# Antibody Fv variants against Acidianus Cas2

The starting design was an antibody Fv set against a mostly helical face of Cas2, a CRISPR-associated endoribonuclease from Acidianus.

Starting design: VH: QVQLTESGPGLVAPSQSLSITCTVSGFSLTDYVVHWVRQPPGKGLEWLVVISSDGDTDYNSALKSRLSISKDNSKSQVFLKMNSLQTDDTAMYYCARDFGMDYWGQGTTLTVSS VL: DIELTQSPATLSVTPGDSVSLSCRASQSIGQLLHWYQQKSHESPRLLIKYANVLQSGIPSRFSGSGSGTDFTLSINSVETEDFGMYFCQQSAPDTYTFGGGTKLEIK

Target: MIYVVVYDITDNLVRGRVADFLRSKGLKRIQYSVFSGELSSSQLKDVESGLWMITRRKKKLDLGERLSILIFPLTNNQFDQRIFIGLGKENGGEGEEILW

Computed backbone of the complex, before any changes:
Amino acid sequence: MIYVVVYDITDNLVRGRVADFLRSKGLKRIQYSVFSGELSSSQLKDVESGLWMITRRKKKLDLGERLSILIFPLTNNQFDQRIFIGLGKENGGEGEEILW
Amino acid sequence: QVQLTESGPGLVAPSQSLSITCTVSGFSLTDYVVHWVRQPPGKGLEWLVVISSDGDTDYNSALKSRLSISKDNSKSQVFLKMNSLQTDDTAMYYCARDFGMDYWGQGTTLTVSS
Amino acid sequence: DIELTQSPATLSVTPGDSVSLSCRASQSIGQLLHWYQQKSHESPRLLIKYANVLQSGIPSRFSGSGSGTDFTLSINSVETEDFGMYFCQQSAPDTYTFGGGTKLEIK
Repeated sequence: MIYVVVYDITDNLVRGRVADFLRSKGLKRIQYSVFSGELSSSQLKDVESGLWMITRRKKKLDLGERLSILIFPLTNNQFDQRIFIGLGKENGGEGEEILW
Repeated sequence: QVQLTESGPGLVAPSQSLSITCTVSGFSLTDYVVHWVRQPPGKGLEWLVVISSDGDTDYNSALKSRLSISKDNSKSQVFLKMNSLQTDDTAMYYCARDFGMDYWGQGTTLTVSS
Repeated sequence: DIELTQSPATLSVTPGDSVSLSCRASQSIGQLLHWYQQKSHESPRLLIKYANVLQSGIPSRFSGSGSGTDFTLSINSVETEDFGMYFCQQSAPDTYTFGGGTKLEIK
């Protein structure tokens, strides 16, 4: 199953940890704060567990701070039907290698 | 080619301050975090501090009152300062890159001795 | 604080043996566990990231497993260049604590 992970995190260290973790677990960045990829049930549990641990450091949010992660399950067909609107190539990610 | 290089004073007297520099090449400090980690002779590794791409910092809580980290992105340098040195601060001091510390410098030795 | 306990402290083996090194966390750290090798007079070298992600340039005889509190570094068919120290390190929210290390030495 394809999973799309969307996060909104103001803390630079926490955000960097989340991005590095998701990339290391085989997800690919598709927007600045959006990763996607195919995960088995056990791989999803690993990803959820890791994201829980990375974000547990913050017990409270100060005014203007944000910390949220959403994970959406998609079939391959649902993911392939996505609509891209933008300039340049879909991957939008800076400094990343793009594979078509 | 990613490279990190530590430089420091080598020998320092007790109660003085340490200043060491990590000079990096092959990557930008605006894209990666950098850690300082130390290792006393014959002992394990102790994490000290991290500085983020945007300059945010986290410190080892046991040492926070004595540590300070800063960087100069244009010079590709990260700076560690440690105050009130004692003999048990004698160690090899390393800088390392990223959240899994994928690249390490060769280390610089600090000896705290009268 | 999260403590990491590595066992055994020393592991004596013959080249060709297969071995497992243990790292146990005092509380769950999910997948946030990394493994390093350190040979005498060298800097640490990252082997495994996030419990089971083998790093580029590391021989495939190395593997990592575990989640939560119990983690294992496995080396299939130990080679002479594998002798040295092995450290685990966690990156859960309390900081970047290292374990005390396991020495892998020739029998």

H: and L: mark the binder's heavy and light chains, each numbered sequentially; unprefixed residues belong to the target. The heavy chain met Asn12 and Leu13, and H:Phe99 lay along the helix from Leu13 to Asp20. L:Leu32 covered Phe21, Met53 and Ile54, while L:Tyr50 reached from Asp20 to Lys25. All structures and outcomes here were computed predictions, not laboratory measurements.

Each variant was built on the incumbent, the best design at that point, and its mutations were kept only where stated.

## H:p.Ser52Asp + L:p.Ser91Asp + L:p.Tyr96Trp

H:Ser52 had hydrogen-bonded to Asn12 and touched Leu13, L:Ser91 had a backbone hydrogen bond with Arg17, and L:Tyr96 grazed Arg17. Predicted binding after these mutations was stronger, and the variant became the incumbent.

L:Asp91 and the unchanged H:Asp98 formed salt bridges with Arg17, while H:Asp52 and L:Trp96 made only glancing contacts. Pairing the arginine's positive charge probably helped, though no mutation was tested alone.

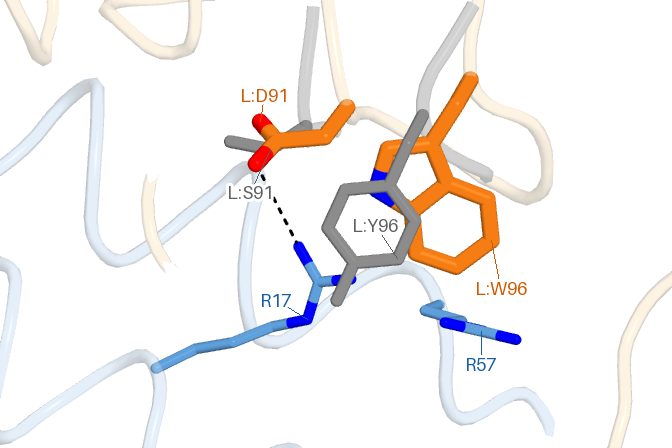
L:p.Ser91Asp and L:p.Tyr96Trp near Arg17 and Arg57, with old side chains gray, new ones orange and target residues blue. These views use one predicted model apiece and draw its polar contacts as dashes; the text counts only contacts that most of the models share.

## L:p.Gly30Leu + L:p.Pro93Phe

L:Gly30 had skimmed Ser49 and Met53, and L:Pro93 just reached Arg57. Modelled affinity after this pair stood below the incumbent's.

Both larger side chains rested on Met53, but L:Tyr50 and L:Asn52 lost their hydrogen bonds to Lys25, and H:Asp98 its salt bridge. The added bulk may have shifted the Fv.

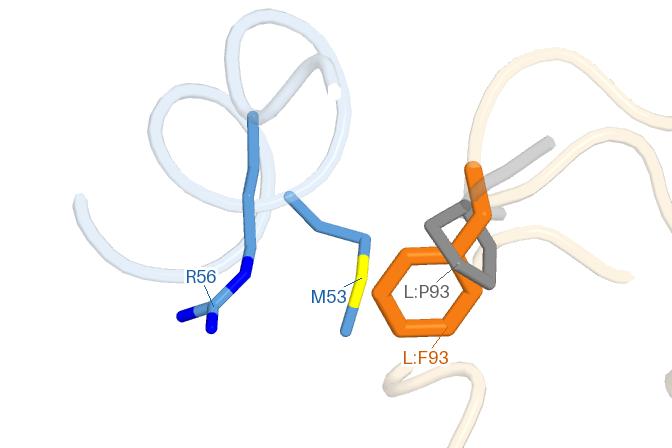
L:p.Pro93Phe beside Met53 and Arg56.

## H:p.Asp54Leu + L:p.Ile29Glu + L:p.Lys49Glu

H:Asp54 had hydrogen-bonded to Asn12, L:Ile29 grazed Met53, and L:Lys49 formed a salt bridge with Asp20 close to Arg23. In predicted binding, the advantage went to the incumbent by a wide margin.

L:Glu49 paired with Arg23 but faced the like charge of Asp20. H:Leu54 touched Asn12 without a hydrogen bond, and L:Glu29 stayed peripheral. Repulsion from Asp20 was one plausible cause.

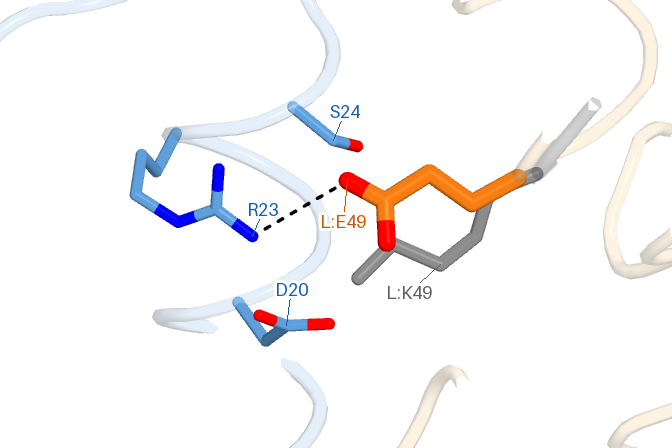
L:p.Lys49Glu among Asp20, Arg23 and Ser24.

## H:p.Asp98Gly

H:Asp98 had formed a salt bridge with Arg17. Against the target, the glycine variant was predicted to perform about on par with the incumbent.

Glycine made no stable contact. The bridge therefore seemed dispensable, perhaps because L:Asp91 also paired with Arg17, and its loss was a poor explanation for setbacks in other variants.

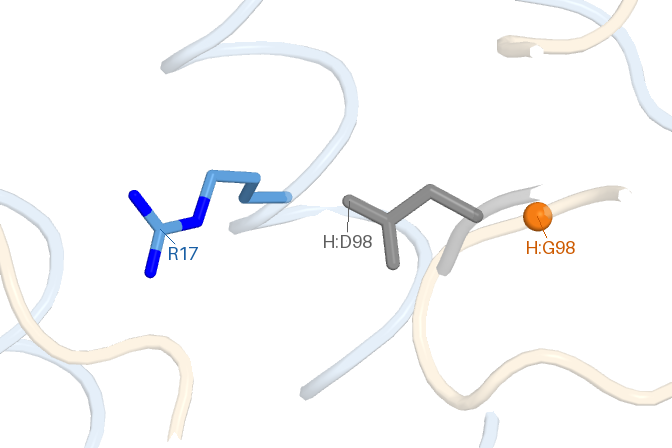
H:p.Asp98Gly near Arg17.

## H:p.Tyr32Phe + H:p.Asp54Ser

H:Tyr32 had brushed Trp100, and H:Asp54 both packed against Asn12 and hydrogen-bonded to it. Computed binding after these mutations was weaker.

H:Phe32 lay against Glu97 and Ile98, near the end of the target chain. H:Ser54 kept only the hydrogen bond, and L:Gln31 came off Phe21. These contacts did not clearly explain the decline.

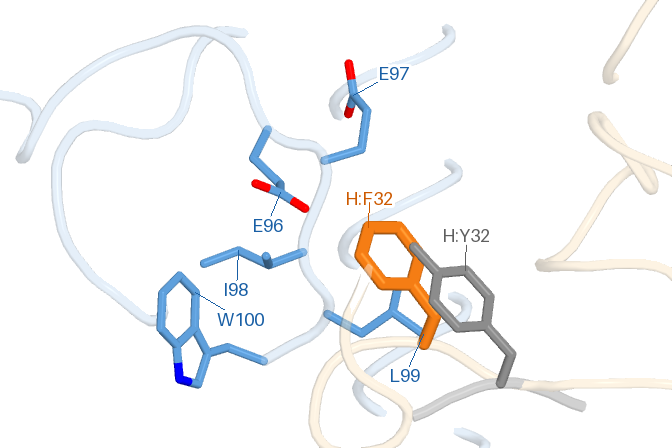
H:p.Tyr32Phe beside the stretch from Glu96 to Trp100.

## H:p.Tyr32Asn

This mutation replaced the ring that brushed Trp100 with a small amide. Predicted affinity stood roughly level with the incumbent's.

H:Asn32 had no lasting target contact, suggesting that the ring had contributed little.

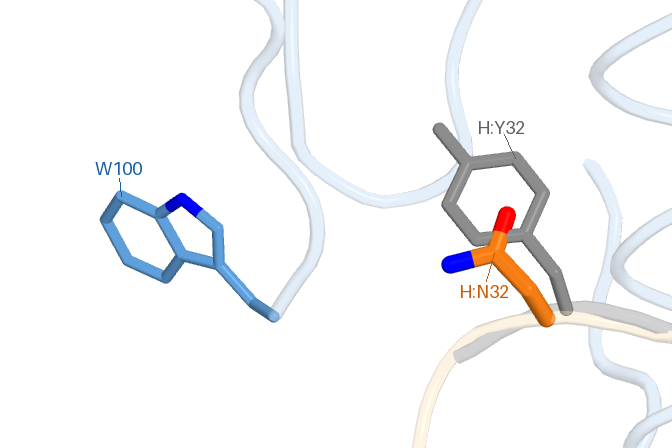
H:p.Tyr32Asn near Trp100.

## H:p.Phe99Asn + L:p.Trp96Arg

H:Phe99 had covered Gly16, Arg17 and Asp20, while L:Trp96 grazed Arg17 and Arg57. The modelled binding comparison favored the incumbent.

H:Asn99 retained only Asp20, and L:Arg96 put a positive charge near Arg17. Reduced packing and repulsion could each have contributed.

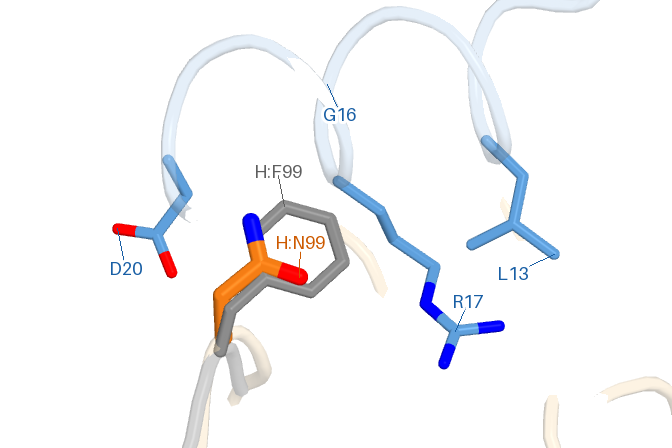
H:p.Phe99Asn with Leu13, Gly16, Arg17 and Asp20.

## H:p.Phe99Asp + L:p.Leu32Phe + L:p.Pro93Ser

H:Phe99 had lain over Gly16, Arg17 and Asp20, L:Leu32 against Met53 and Ile54, and L:Pro93 lightly against Arg57. Against the target, this variant performed far worse than the incumbent in the prediction.

The Fv could not be placed reliably, so no new contacts could be read. An acid near Asp20 and crowding by L:Phe32 were both possible causes.

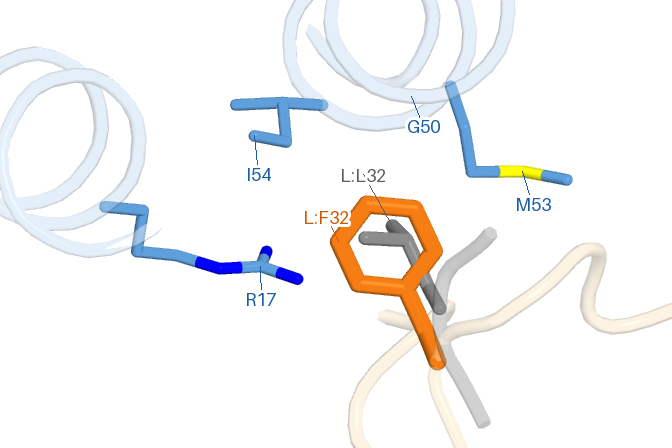
L:p.Leu32Phe with Arg17, Gly50, Met53 and Ile54.

## H:p.Asp54Asn + H:p.Phe99Tyr

H:Asp54 had hydrogen-bonded to Asn12, and H:Phe99 covered the helix around Arg17. Binding after these conservative mutations was predicted to be weaker.

H:Tyr99 kept the ring's contacts, whereas H:Asn54 hardly reached Asn12. Either the looser contact there or the added hydroxyl might have been responsible.

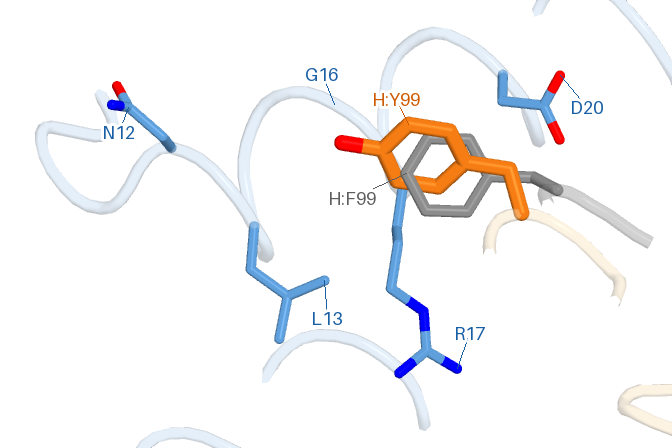
H:p.Phe99Tyr along the helix from Asn12 to Asp20.

## L:p.Leu32Tyr + L:p.Asp94Glu

L:Leu32 had nestled against Met53 and Ile54, and L:Asp94 grazed Arg57. Expected affinity after this pair stood far below the incumbent's.

No dependable binding arrangement emerged. As with phenylalanine, an aromatic ring may have been too large for the leucine's place, though both rings came with other mutations.

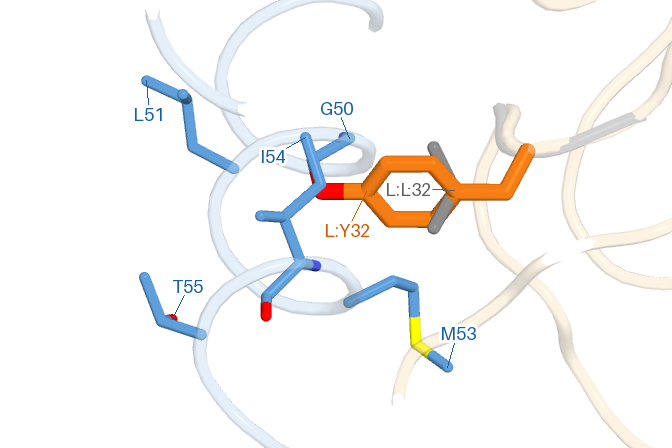
L:p.Leu32Tyr superimposed on the earlier design's pose, near Gly50, Met53 and Ile54.

## L:p.Tyr50Trp

L:Tyr50 had packed against Asp20, Phe21 and Ser24, with a hydrogen bond to Asp20 and a backbone one with Lys25. In predicted binding, the incumbent had the advantage.

Tryptophan preserved both bonds but lost the packing against Asp20, and L:Val53 came off Lys25. Tyrosine's smaller ring apparently fitted this surface better.

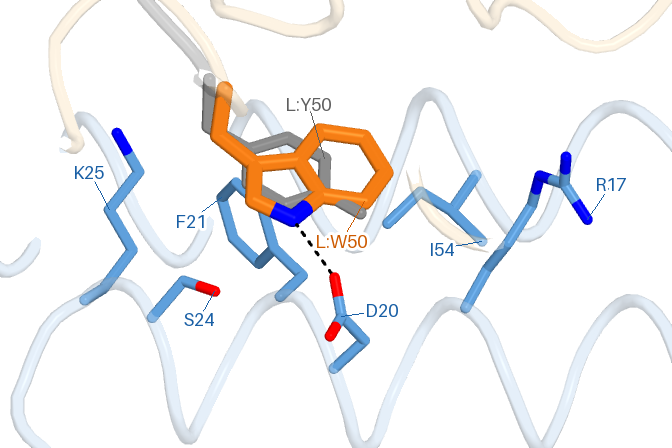
L:p.Tyr50Trp facing Asp20, Phe21, Ser24 and Lys25.

## L:p.Gln31Met

L:Gln31 had touched Phe21 and Asp46 and hydrogen-bonded to Lys25. Against the target, the methionine variant was computed to perform worse than the incumbent.

L:Met31 kept only the Asp46 contact. Its sulfur was probably a poor substitute for an amide oxygen as the lysine's partner.

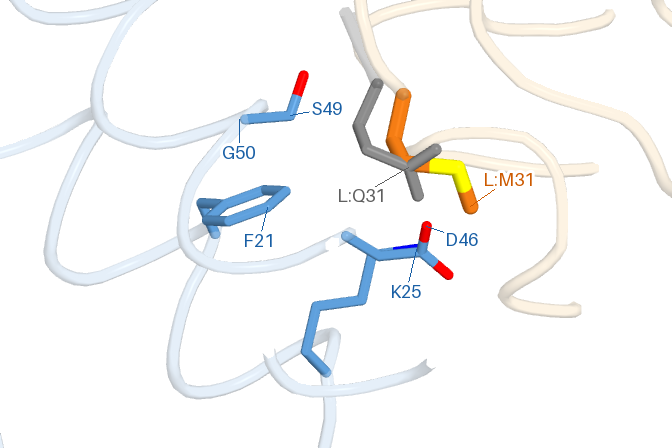
L:p.Gln31Met near Phe21, Lys25 and Asp46.

## H:p.Phe99Asp + L:p.Trp96Tyr

H:Phe99 had covered Gly16, Arg17 and Asp20, and L:Trp96 skimmed Arg17 and Arg57. Predicted binding after these mutations was far weaker.

The Fv's position was again uncertain. Since L:Tyr96 merely restored the starting residue, suspicion fell mainly on H:Asp99, which would exchange a nonpolar ring for a negative charge beside Asp20.

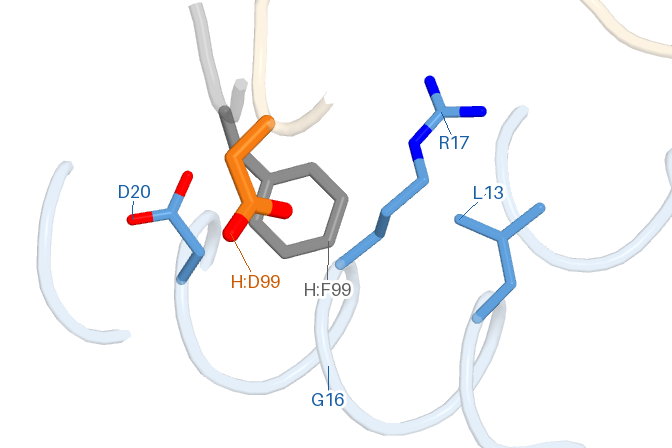
H:p.Phe99Asp with Leu13, Gly16, Arg17 and Asp20.

## H:p.Asp31Ser

H:Asp31 had only brushed Leu99 and Trp100. Modelled affinity after the mutation stood about level with the incumbent's.

H:Ser31 made no persistent contact, and L:Asp94 settled against Arg57. Light contact with the target's tail again seemed to matter little.

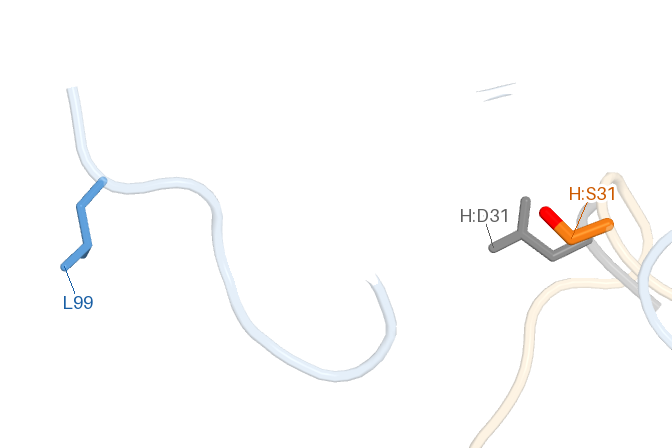
H:p.Asp31Ser near Leu99.

## H:p.Phe99Pro + L:p.Gly30Ala + L:p.Gln31Asp

H:Phe99 had covered the helix around Arg17, L:Gly30 skimmed Ser49 and Met53, and L:Gln31 engaged Phe21, Lys25 and Asp46. The predicted binding comparison with the incumbent was roughly a tie.

H:Pro99 touched only Asp20, L:Ala30 packed against Ser49 and Met53, and L:Asp31 formed a salt bridge with Lys25, which lost its hydrogen bond to L:Asn52. Gains and losses may have cancelled.

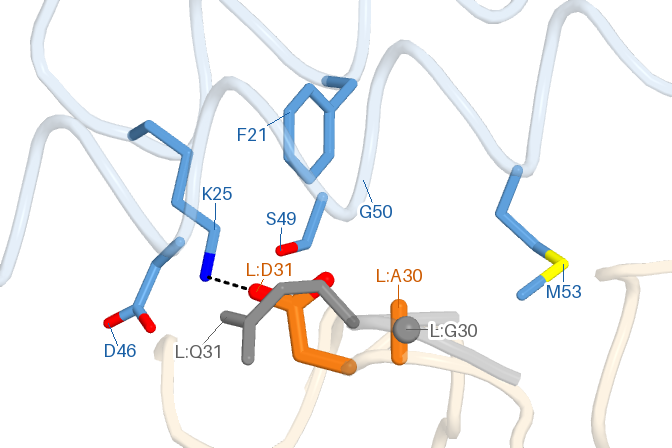
L:p.Gln31Asp and L:p.Gly30Ala near Lys25, Asp46, Ser49 and Met53.

## L:p.Gly30Ala

This mutation added just a methyl group where L:Gly30 had skimmed Ser49 and Met53. Against the target, the variant was predicted to perform better than the incumbent, and replaced it.

L:Ala30 rested on Ser49, L:Leu32 gained Phe21, and L:Asp91 packed against Arg17, although L:Gln31 left Phe21 and L:Val53 left Lys25. The methyl probably filled a small gap for which leucine may have been too large.

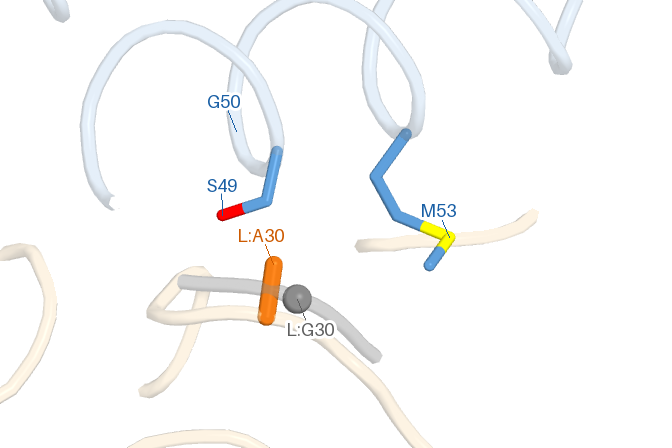
L:p.Gly30Ala beside Ser49, Gly50 and Met53.

## H:p.Tyr32Asn + H:p.Asp54Gly

In the new incumbent, H:Tyr32 lay against Leu99 and H:Asp54 still hydrogen-bonded to Asn12. Computed binding after this pair was stronger, and both mutations were kept.

H:Asn32 had no stable contact and H:Gly54 only grazed Asn12, while L:Ala30 gained Met53. The local contacts did not explain the improvement. H:p.Tyr32Asn had been neutral on the previous incumbent, so glycine may have helped by freeing the loop's backbone, but it was never tested alone.

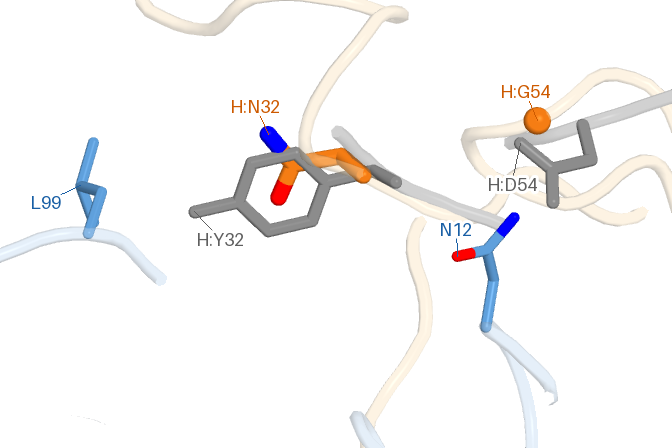
H:p.Asp54Gly and H:p.Tyr32Asn with Asn12 and Leu99.

## L:p.Trp96Asp

L:Trp96 by now rested against Leu13. Predicted affinity after the mutation stood below the incumbent's.

L:Asp96 made no steady contact. H:Asp52 gained a hydrogen bond to the Leu13 backbone, but H:Val33 left Leu13 and L:Ala30 left Met53. A short, charged side chain presumably could not replace the ring's nonpolar cover.

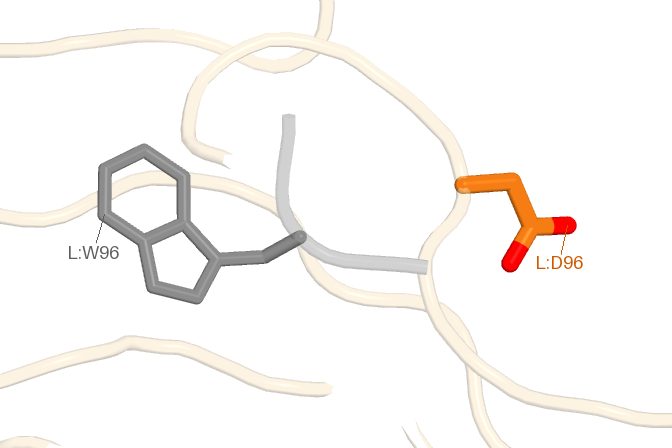
L:p.Trp96Asp, with the old binder superimposed on the new pose and no target residue near enough to draw.

## Final design

The best design carried H:p.Tyr32Asn + H:p.Ser52Asp + H:p.Asp54Gly + L:p.Gly30Ala + L:p.Ser91Asp + L:p.Tyr96Trp. Its predicted binding was far stronger than the starting design's, and its interface was modelled with confidence.

Final sequence: VH: QVQLTESGPGLVAPSQSLSITCTVSGFSLTDNVVHWVRQPPGKGLEWLVVIDSGGDTDYNSALKSRLSISKDNSKSQVFLKMNSLQTDDTAMYYCARDFGMDYWGQGTTLTVSS VL: DIELTQSPATLSVTPGDSVSLSCRASQSIAQLLHWYQQKSHESPRLLIKYANVLQSGIPSRFSGSGSGTDFTLSINSVETEDFGMYFCQQDAPDTWTFGGGTKLEIK

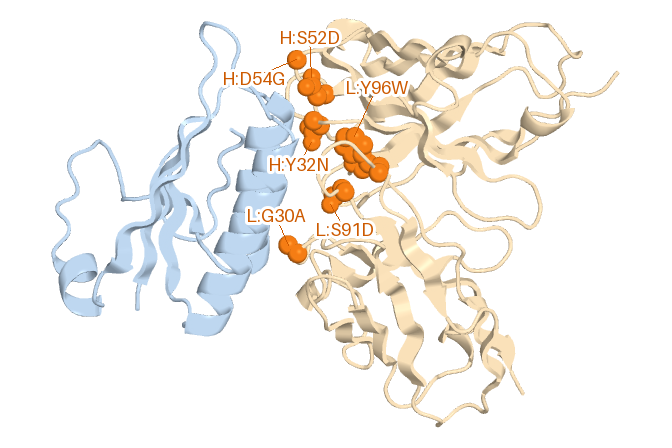
The whole final complex, with the target pale blue, the binder pale orange and side chains that differ from the start as orange spheres.

## What the predictions favored

The light chain carried most of the interface. The predictions favored compact nonpolar side chains around Met53: L:Ala30, whose benefit was shown alone, and L:Leu32, which also covered Phe21 and Ile54. Around that patch they favored complementary polar partners, namely L:Asp91 for Arg17, L:Lys49 and L:Tyr50 for Asp20, and a hydrogen-bond acceptor such as L:Gln31 for Lys25.

Leu13 and its helix were best served by nonpolar cover from H:Phe99, H:Val33 and L:Trp96, although H:Pro99 was tolerated in one combination. Of the replacements for H:Asp54, only glycine appeared in an improved variant. The second salt bridge to Arg17 and contacts with the target's tail seemed optional.

Single mutations argued against L:Trp50, L:Met31 and L:Asp96. Combined mutations argued, less directly, against acids beside Asp20, a positive charge beside Arg17, and bulkier residues at L:30, L:32 or L:93. Overall, the predictions favored close fit and matched charge over added bulk.